Side-chain swaps in an antibody Fv against a Rhizobiaceae toxin

The target is a toxin from Rhizobiaceae, or possibly one domain of it: MKTLIFAPKATADIDHIYDYTDETWGYNQAEEYTFGIRDFCRALSLGERSGRKIDQIKRGYRALAYGSHFIVYRETPTTISIIRVLHQRMNIGGHL

The starting Fv, with its heavy and light chains each numbered sequentially: VH: QVQLVQSGAEVKKPGASVKVSCKGSGYTSSYGLLHWVRQAPGQRLEWIGEILLEDGETKYNQKFKGRVTLTVDISASTAYMELSSLRSEDTAVYYCARGGPYGELVIWGQGTLVTVSS VL: DVVMTQSPLSLPVTPGEPASISCRSSQSVVNDFGQTKLNWYLQKPGQSPQLLIYGVSNRASGVPDRFSGSGSGTDFTLKISRVEAEDVGVYYCMQTVQIPPTFGQGTKVEIK

Structure prediction before any mutation:
Amino acid sequence: MKTLIFAPKATADIDHIYDYTDETWGYNQAEEYTFGIRDFCRALSLGERSGRKIDQIKRGYRALAYGSHFIVYRETPTTISIIRVLHQRMNIGGHL
Amino acid sequence: QVQLVQSGAEVKKPGASVKVSCKGSGYTSSYGLLHWVRQAPGQRLEWIGEILLEDGETKYNQKFKGRVTLTVDISASTAYMELSSLRSEDTAVYYCARGGPYGELVIWGQGTLVTVSS
Amino acid sequence: DVVMTQSPLSLPVTPGEPASISCRSSQSVVNDFGQTKLNWYLQKPGQSPQLLIYGVSNRASGVPDRFSGSGSGTDFTLKISRVEAEDVGVYYCMQTVQIPPTFGQGTKVEIK
Repeated sequence: MKTLIFAPKATADIDHIYDYTDETWGYNQAEEYTFGIRDFCRALSLGERSGRKIDQIKRGYRALAYGSHFIVYRETPTTISIIRVLHQRMNIGGHL
Repeated sequence: QVQLVQSGAEVKKPGASVKVSCKGSGYTSSYGLLHWVRQAPGQRLEWIGEILLEDGETKYNQKFKGRVTLTVDISASTAYMELSSLRSEDTAVYYCARGGPYGELVIWGQGTLVTVSS
Repeated sequence: DVVMTQSPLSLPVTPGEPASISCRSSQSVVNDFGQTKLNWYLQKPGQSPQLLIYGVSNRASGVPDRFSGSGSGTDFTLKISRVEAEDVGVYYCMQTVQIPPTFGQGTKVEIK
């Protein structure tokens, strides 16, 4: 089990996704969707899920899809560091 | 919740341009996709393009390459679709639609009929 | 472009009877991350489309449980367990994996 760390920008990304989901689907869906994001992040730390390497975008980074978003993270032997949570339609490289 | 109200019907001549507006009520964030979709009489729905509100990135259906421009005015909570060099086959109802977090088109405007005739 | 093909294109039904609509894609609508981006919409007469099903099988808020979606890969099905008069309209499947997102031809469901 690895230590799960959220970068400040990743926390802000999740907060913005919450607001957007609340506007389009309402409170219950905003709670459910952002809980799902955090649950996928916990699954990374438990080794239950793994993302794809995205070295062609930025070396050493991985991405795991949830909904219309990518959980962008780095992994060491002891940590999972959540760097960003970005919309899949974004140019990811421009936001790392 | 959020509603999308589009501008009224338009009649245009071939070669002209049309700009359809899509005003949101309850827009408080600049996040997610806003899509444009059209439906010619008796035809299937056809995606025109999208604008991602976070960074202003646009994607267009190649069928409309060079003729469509999507913009948004965040302060007015209004999105616009401009289609130029109109042809008779562009006669359709044009919809805006707000995308949800799973990539679905959740909230649709009422549609705007654009008629192109000589 | 991914071609979405619906069958049947016209579906007259008796109220209370089940209905089934097939949607086939010309290529996989599963993205590189294992997500299947297949949605269903209903366009009632004179109205804008409304979302019924997203992600193959998830009902949108407020959609009755008589609607269900299933399928995988390139073959998908929308079922209505007991058709009601308010279910008339044109049903569309839609993929959002590839740009451009594309819709099926539509299936017109009507009371016979």

All structures and outcomes below are computed predictions that no measurement has verified.

1. In the variant with heavy P101N and heavy G103D, the binder's predicted hold on the target is stronger. Both swaps lie in CDR-H3. The proline rests against target W25 and Y33; asparagine gives up W25, stays against Y33 and adds a hydrogen bond to target T21. Aspartate keeps the glycine's backbone hydrogen bond to target S68 and adds one through its side chain. The new polar pairings plausibly account for the gain, and both swaps enter the baseline.

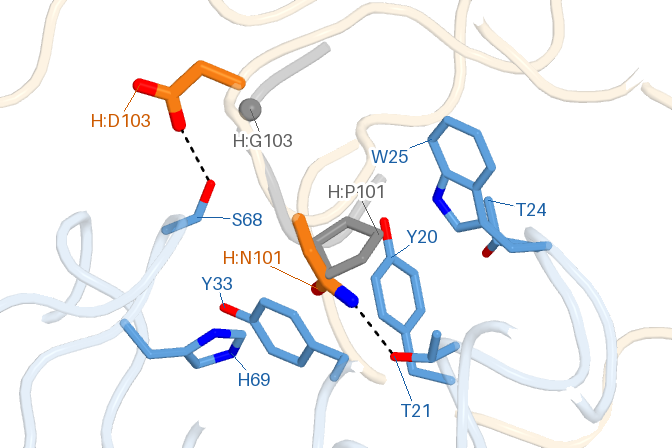
Heavy P101N and G103D near target T21, W25, Y33 and S68, with old side chains in gray, new ones in orange and target residues in blue. These views use one predicted model apiece and draw its polar contacts as dashes; the text goes by what most predictions agree on, which may be fewer bonds.

2. Variant heavy V106Q is predicted to be affinity-enhancing. Valine at this CDR-H3 position offers target W25 only a nonpolar surface. Glutamine still lies against the tryptophan and also forms a hydrogen bond with it, which probably explains the improvement. The swap joins the baseline.

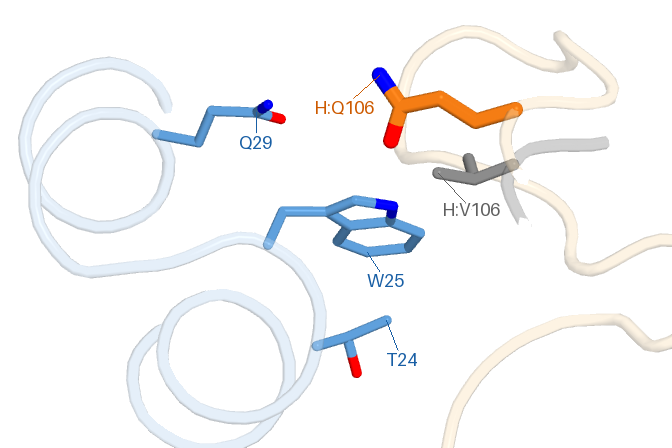
Heavy V106Q beside target T24, W25 and Q29.

3. Following heavy N101R and heavy D103H, the Fv is expected to bind far more weakly than the baseline. Arginine reaches target Q29 and forms a salt bridge with target E32, but lacks the asparagine's hydrogen bond to target T21. Histidine loses both of the aspartate's bonds to target S68 and finds no lasting partner. A new charge pair apparently cannot make up for these close polar contacts.

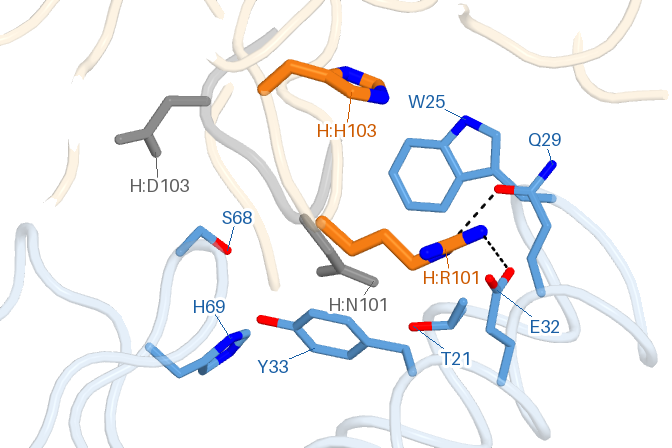
Heavy N101R and D103H among target T21, Q29, E32 and S68.

4. Set against the baseline, the candidate with heavy L52Y and heavy N101S is computed to be far worse. In the baseline, the CDR-H2 leucine sits against target H87, R89 and M90, while the asparagine links to target T21, Y33 and S68. The altered Fv cannot be placed reliably on the target, so its contacts offer no explanation and neither swap can be singled out.

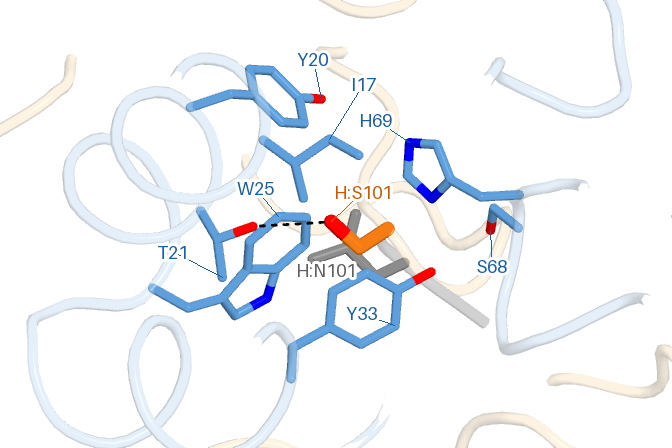
Heavy N101S with target T21, Y33 and S68.

5. With heavy G32H and light N31D installed, the Fv is predicted to be a much inferior binder. In CDR-H1, histidine presses against target Y20, which glycine only grazes. In CDR-L1, aspartate loses the asparagine's faint contact with target Q88, and the nearby hydrogen bond from light Q35 to Q88 also disappears. Bulk in place of glycine or the added charge may unsettle these loops.

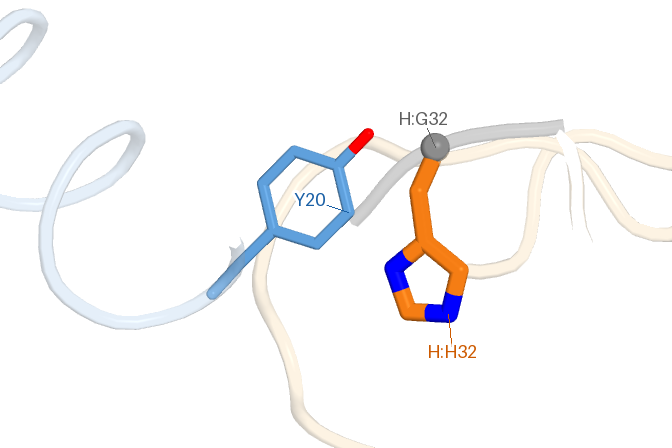
Heavy G32H next to target Y20.

6. For this binder, heavy D103E with light N31Y greatly hinders predicted binding. The longer glutamate reaches target Q88 and forms a salt bridge with target R89, but abandons the side-chain bond to target S68. The tyrosine settles against target A65, while its CDR-L1 neighbors lose hydrogen bonds to target R52 and Q88. The larger side chains seem to win their contacts at the expense of more useful ones.

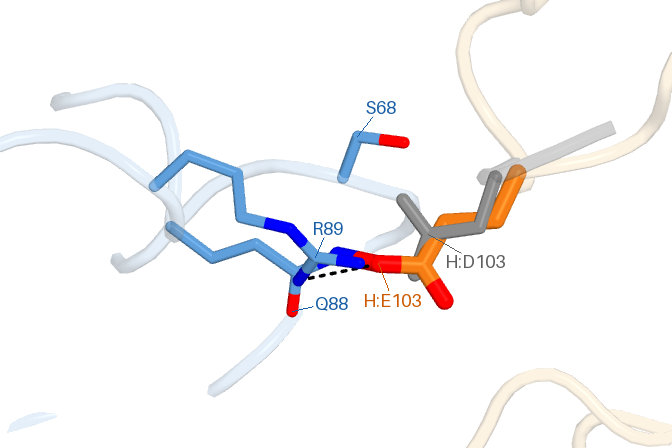
Heavy D103E with target S68, Q88 and R89.

7. In the variant with heavy N101Y and light I99W, the modelled hold on the target is far weaker. Large rings replace an asparagine bonded to target T21 and a CDR-L3 isoleucine that just brushes target R89. Crowding is a possible cause, but no dependable bound arrangement emerges to confirm it.

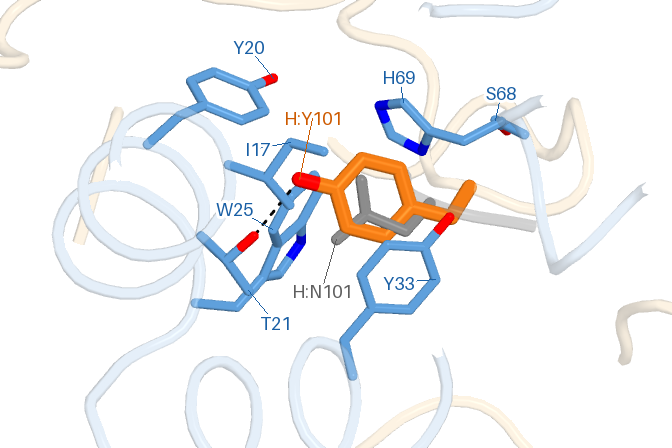
Heavy N101Y near target Y20, T21, W25 and Y33.

8. The variant combining heavy D55G and light Q35H is predicted to be sharply affinity-lowering. Glycine removes a CDR-H2 contact with target H95. In CDR-L1, glutamine lies against target A65 and hydrogen bonds to target Q88 and the backbone of target G67; histidine keeps only the A65 contact. Its ring probably cannot match the reach of the flexible amide, though the loss at heavy 55 may also count.

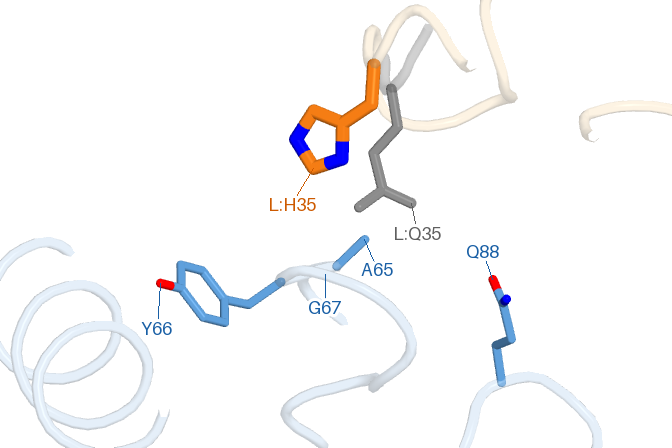
Light Q35H beside target A65, G67 and Q88.

9. Following heavy D103G, the Fv is expected to bind more weakly. This return to the starting glycine preserves the backbone hydrogen bond to target S68 but removes the side-chain one, and heavy G100 also loses its bond to that serine. Because the swap comes alone, it indicates that the aspartate contributes in its own right. Heavy D103 stays in the baseline.

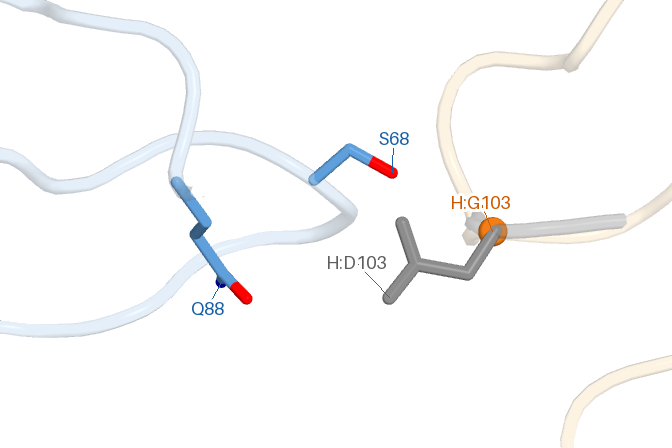
Heavy D103G with target S68 and Q88.

10. Compared with the baseline, the candidate carrying heavy G32M and heavy N101L is computed to be much worse. Methionine lies against target Y20 and W25, where glycine makes little contact. Leucine meets target W25, Q29 and Y33 but cannot supply the asparagine's hydrogen bond to target T21. CDR-H1 also loses bonds to target H16 and E23. Extra nonpolar contact appears a poor exchange here, although either swap could be responsible.

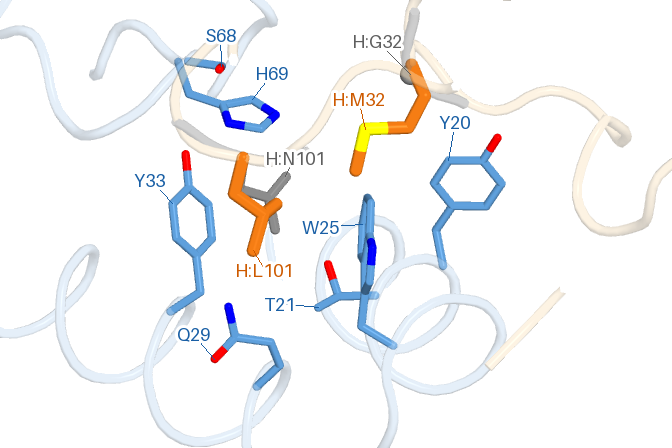
Heavy N101L and G32M among target Y20, T21, W25, Q29 and Y33.

11. With heavy L52F and light P101L installed, the Fv is predicted to be a superior binder. Phenylalanine in CDR-H2 keeps the old leucine's contacts with target H87 and M90 and gives up target R89. The new CDR-L3 leucine just reaches that arginine, whereas proline has no consistent contact. Elsewhere, heavy Y31 trades its hydrogen bond to target H16 for one to target H69 and gains contact with target I17. An aromatic face may suit the histidine and methionine, or replacing proline may relax CDR-L3. The two effects are not separated, and both swaps enter the baseline.

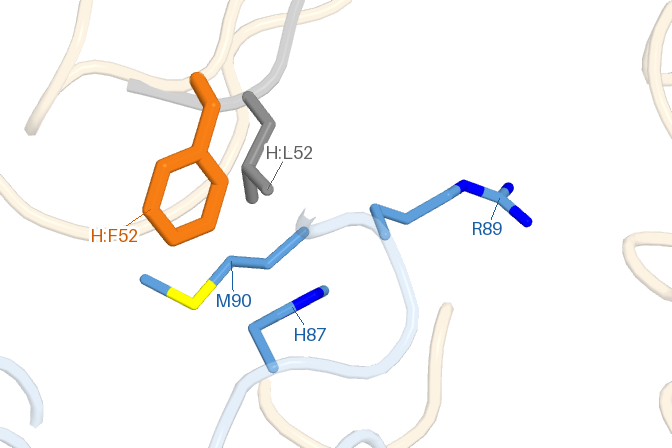
Heavy L52F beside target H87, R89 and M90.

12. For this binder, light Q35I with light T96N severely hinders modelled binding. Isoleucine only skims target A65 and cannot form the glutamine's hydrogen bonds to target G67 and Q88. At light 96 in CDR-L3, contact with target R89 is marginal before and after. Together with candidate 8, this suggests that the glutamine's amide matters, though neither candidate changes it alone.

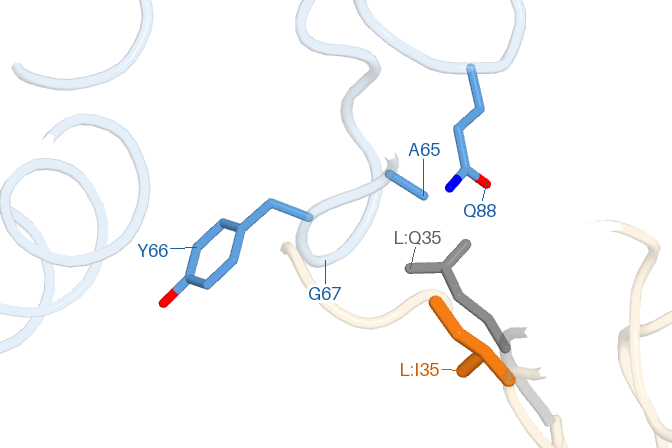
Light Q35I near target A65, G67 and Q88.

13. In the variant with heavy N101P and heavy Q106V, the predicted hold on the target is much weaker. Both starting residues return and make ample contact, proline with target Y20, T21, W25 and Y33, and valine with target T24 and W25. Missing are the side-chain hydrogen bonds to target T21 and W25. Despite its many aromatic rings, this patch seems to reward polar partners.

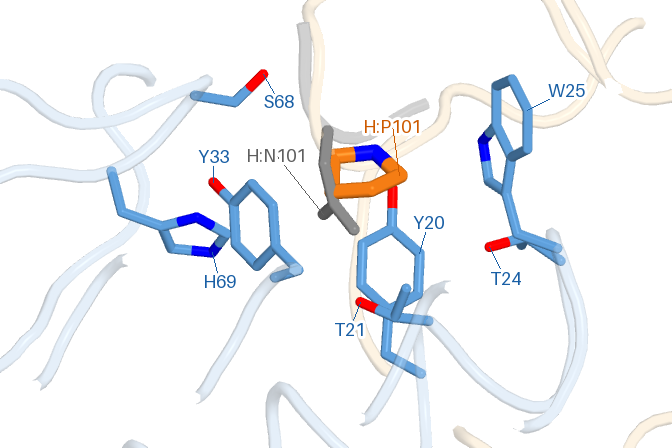
Heavy N101P among target Y20, T21, W25 and Y33.

14. Variant light F33L is predicted to be strongly affinity-lowering. The CDR-L1 phenylalanine spans target R52, A63, A65 and F70. Leucine retains most of these contacts but falls short of A63, and light Q35 loses its bond to target Q88. A broad, flat ring probably covers this patch better than a branched side chain and may also steady the loop.

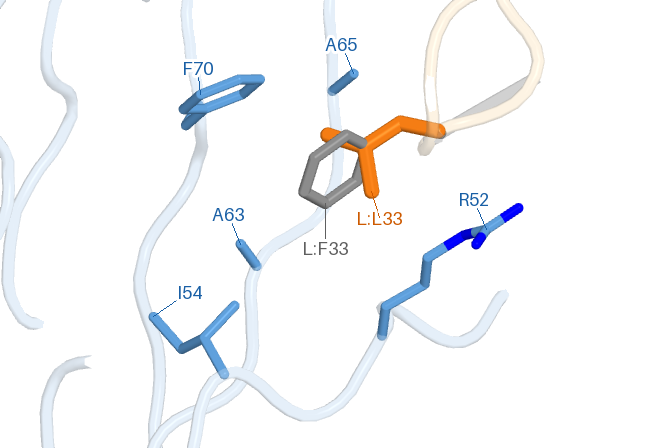
Light F33L with target R52, A63, A65 and F70.

15. Following heavy Y102L, the Fv is expected to bind far more weakly. This CDR-H3 tyrosine rests on target Y33 and G67, and its backbone bonds to target S68. Leucine keeps only a glancing contact with the serine, and CDR-H1 loses backbone bonds to target H16 and E23. The ring thus appears to help seat the heavy chain in a way that hydrophobicity alone does not.

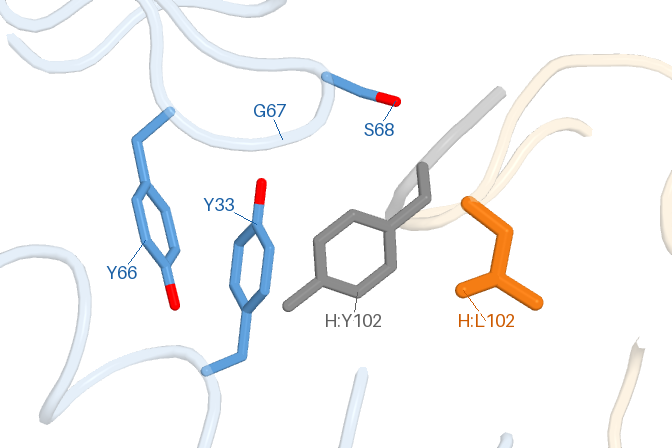
Heavy Y102L beside target Y33, G67 and S68.

16. Against the baseline, the candidate with heavy N101D and light L101N is computed to be far worse. The direct contacts do not explain this: aspartate keeps the bonds to target T21, Y33 and S68, and the light-chain asparagine turns a faint contact with target R89 into a hydrogen bond. Partly burying a charge at heavy 101 may be costly, as may the loss of heavy Y31's contacts with target Y20 and H69.

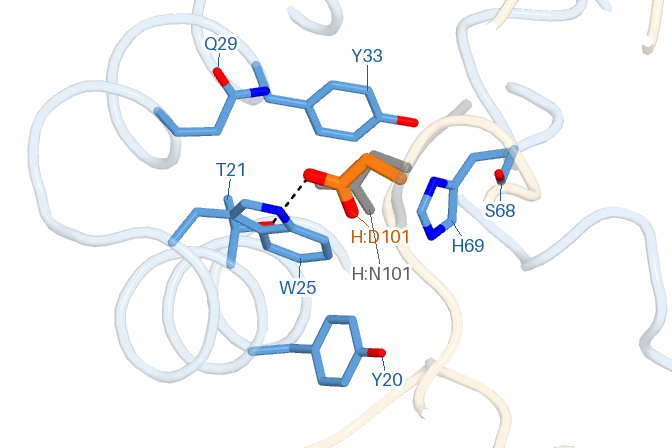
Heavy N101D near target T21, Y33 and S68.

The best design is candidate 11, which carries heavy L52F, P101N, G103D and V106Q with light P101L. It has a confidently modelled interface and is predicted to bind far better than the starting Fv.

Its sequence: VH: QVQLVQSGAEVKKPGASVKVSCKGSGYTSSYGLLHWVRQAPGQRLEWIGEIFLEDGETKYNQKFKGRVTLTVDISASTAYMELSSLRSEDTAVYYCARGGNYDELQIWGQGTLVTVSS VL: DVVMTQSPLSLPVTPGEPASISCRSSQSVVNDFGQTKLNWYLQKPGQSPQLLIYGVSNRASGVPDRFSGSGSGTDFTLKISRVEAEDVGVYYCMQTVQIPLTFGQGTKVEIK

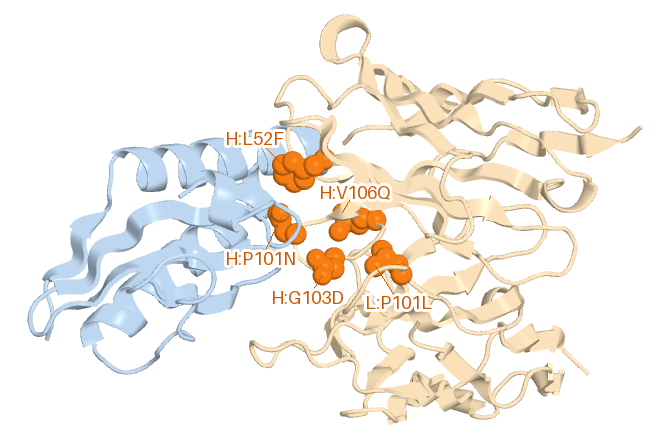
The whole final complex, with the target in pale blue, the binder in pale orange and side chains that differ from the start as orange spheres.

The predictions favor a CDR-H3 that combines close packing with well-placed hydrogen bonds: asparagine at heavy 101 for target T21, aspartate at heavy 103 for target S68, and glutamine at heavy 106 for target W25. They also favor aromatic rings, with tyrosine at heavy 102 against target Y33 and G67 and phenylalanine at light 33 against the patch around target F70. Single swaps support all of these except heavy 101, which only changes in company.

Paired swaps likewise point to glutamine at light 35 for target G67 and Q88, and to phenylalanine at heavy 52, against target H87 and M90, together with leucine at light 101. The bonds from heavy T28 and S29 to target E23 and the salt bridge from heavy E50 to target R89 appear in both the starting and final designs, but their worth is untested.

The predictions disfavor leucine at heavy 102 or light 33. With less certainty about the cause, they also disfavor bulk at heavy 32, substitutions at light 31, and large, charged or nonpolar residues at heavy 101. On this target, a new salt bridge or a wider nonpolar contact is unlikely to repay the loss of the side-chain hydrogen bonds to target T21 and S68.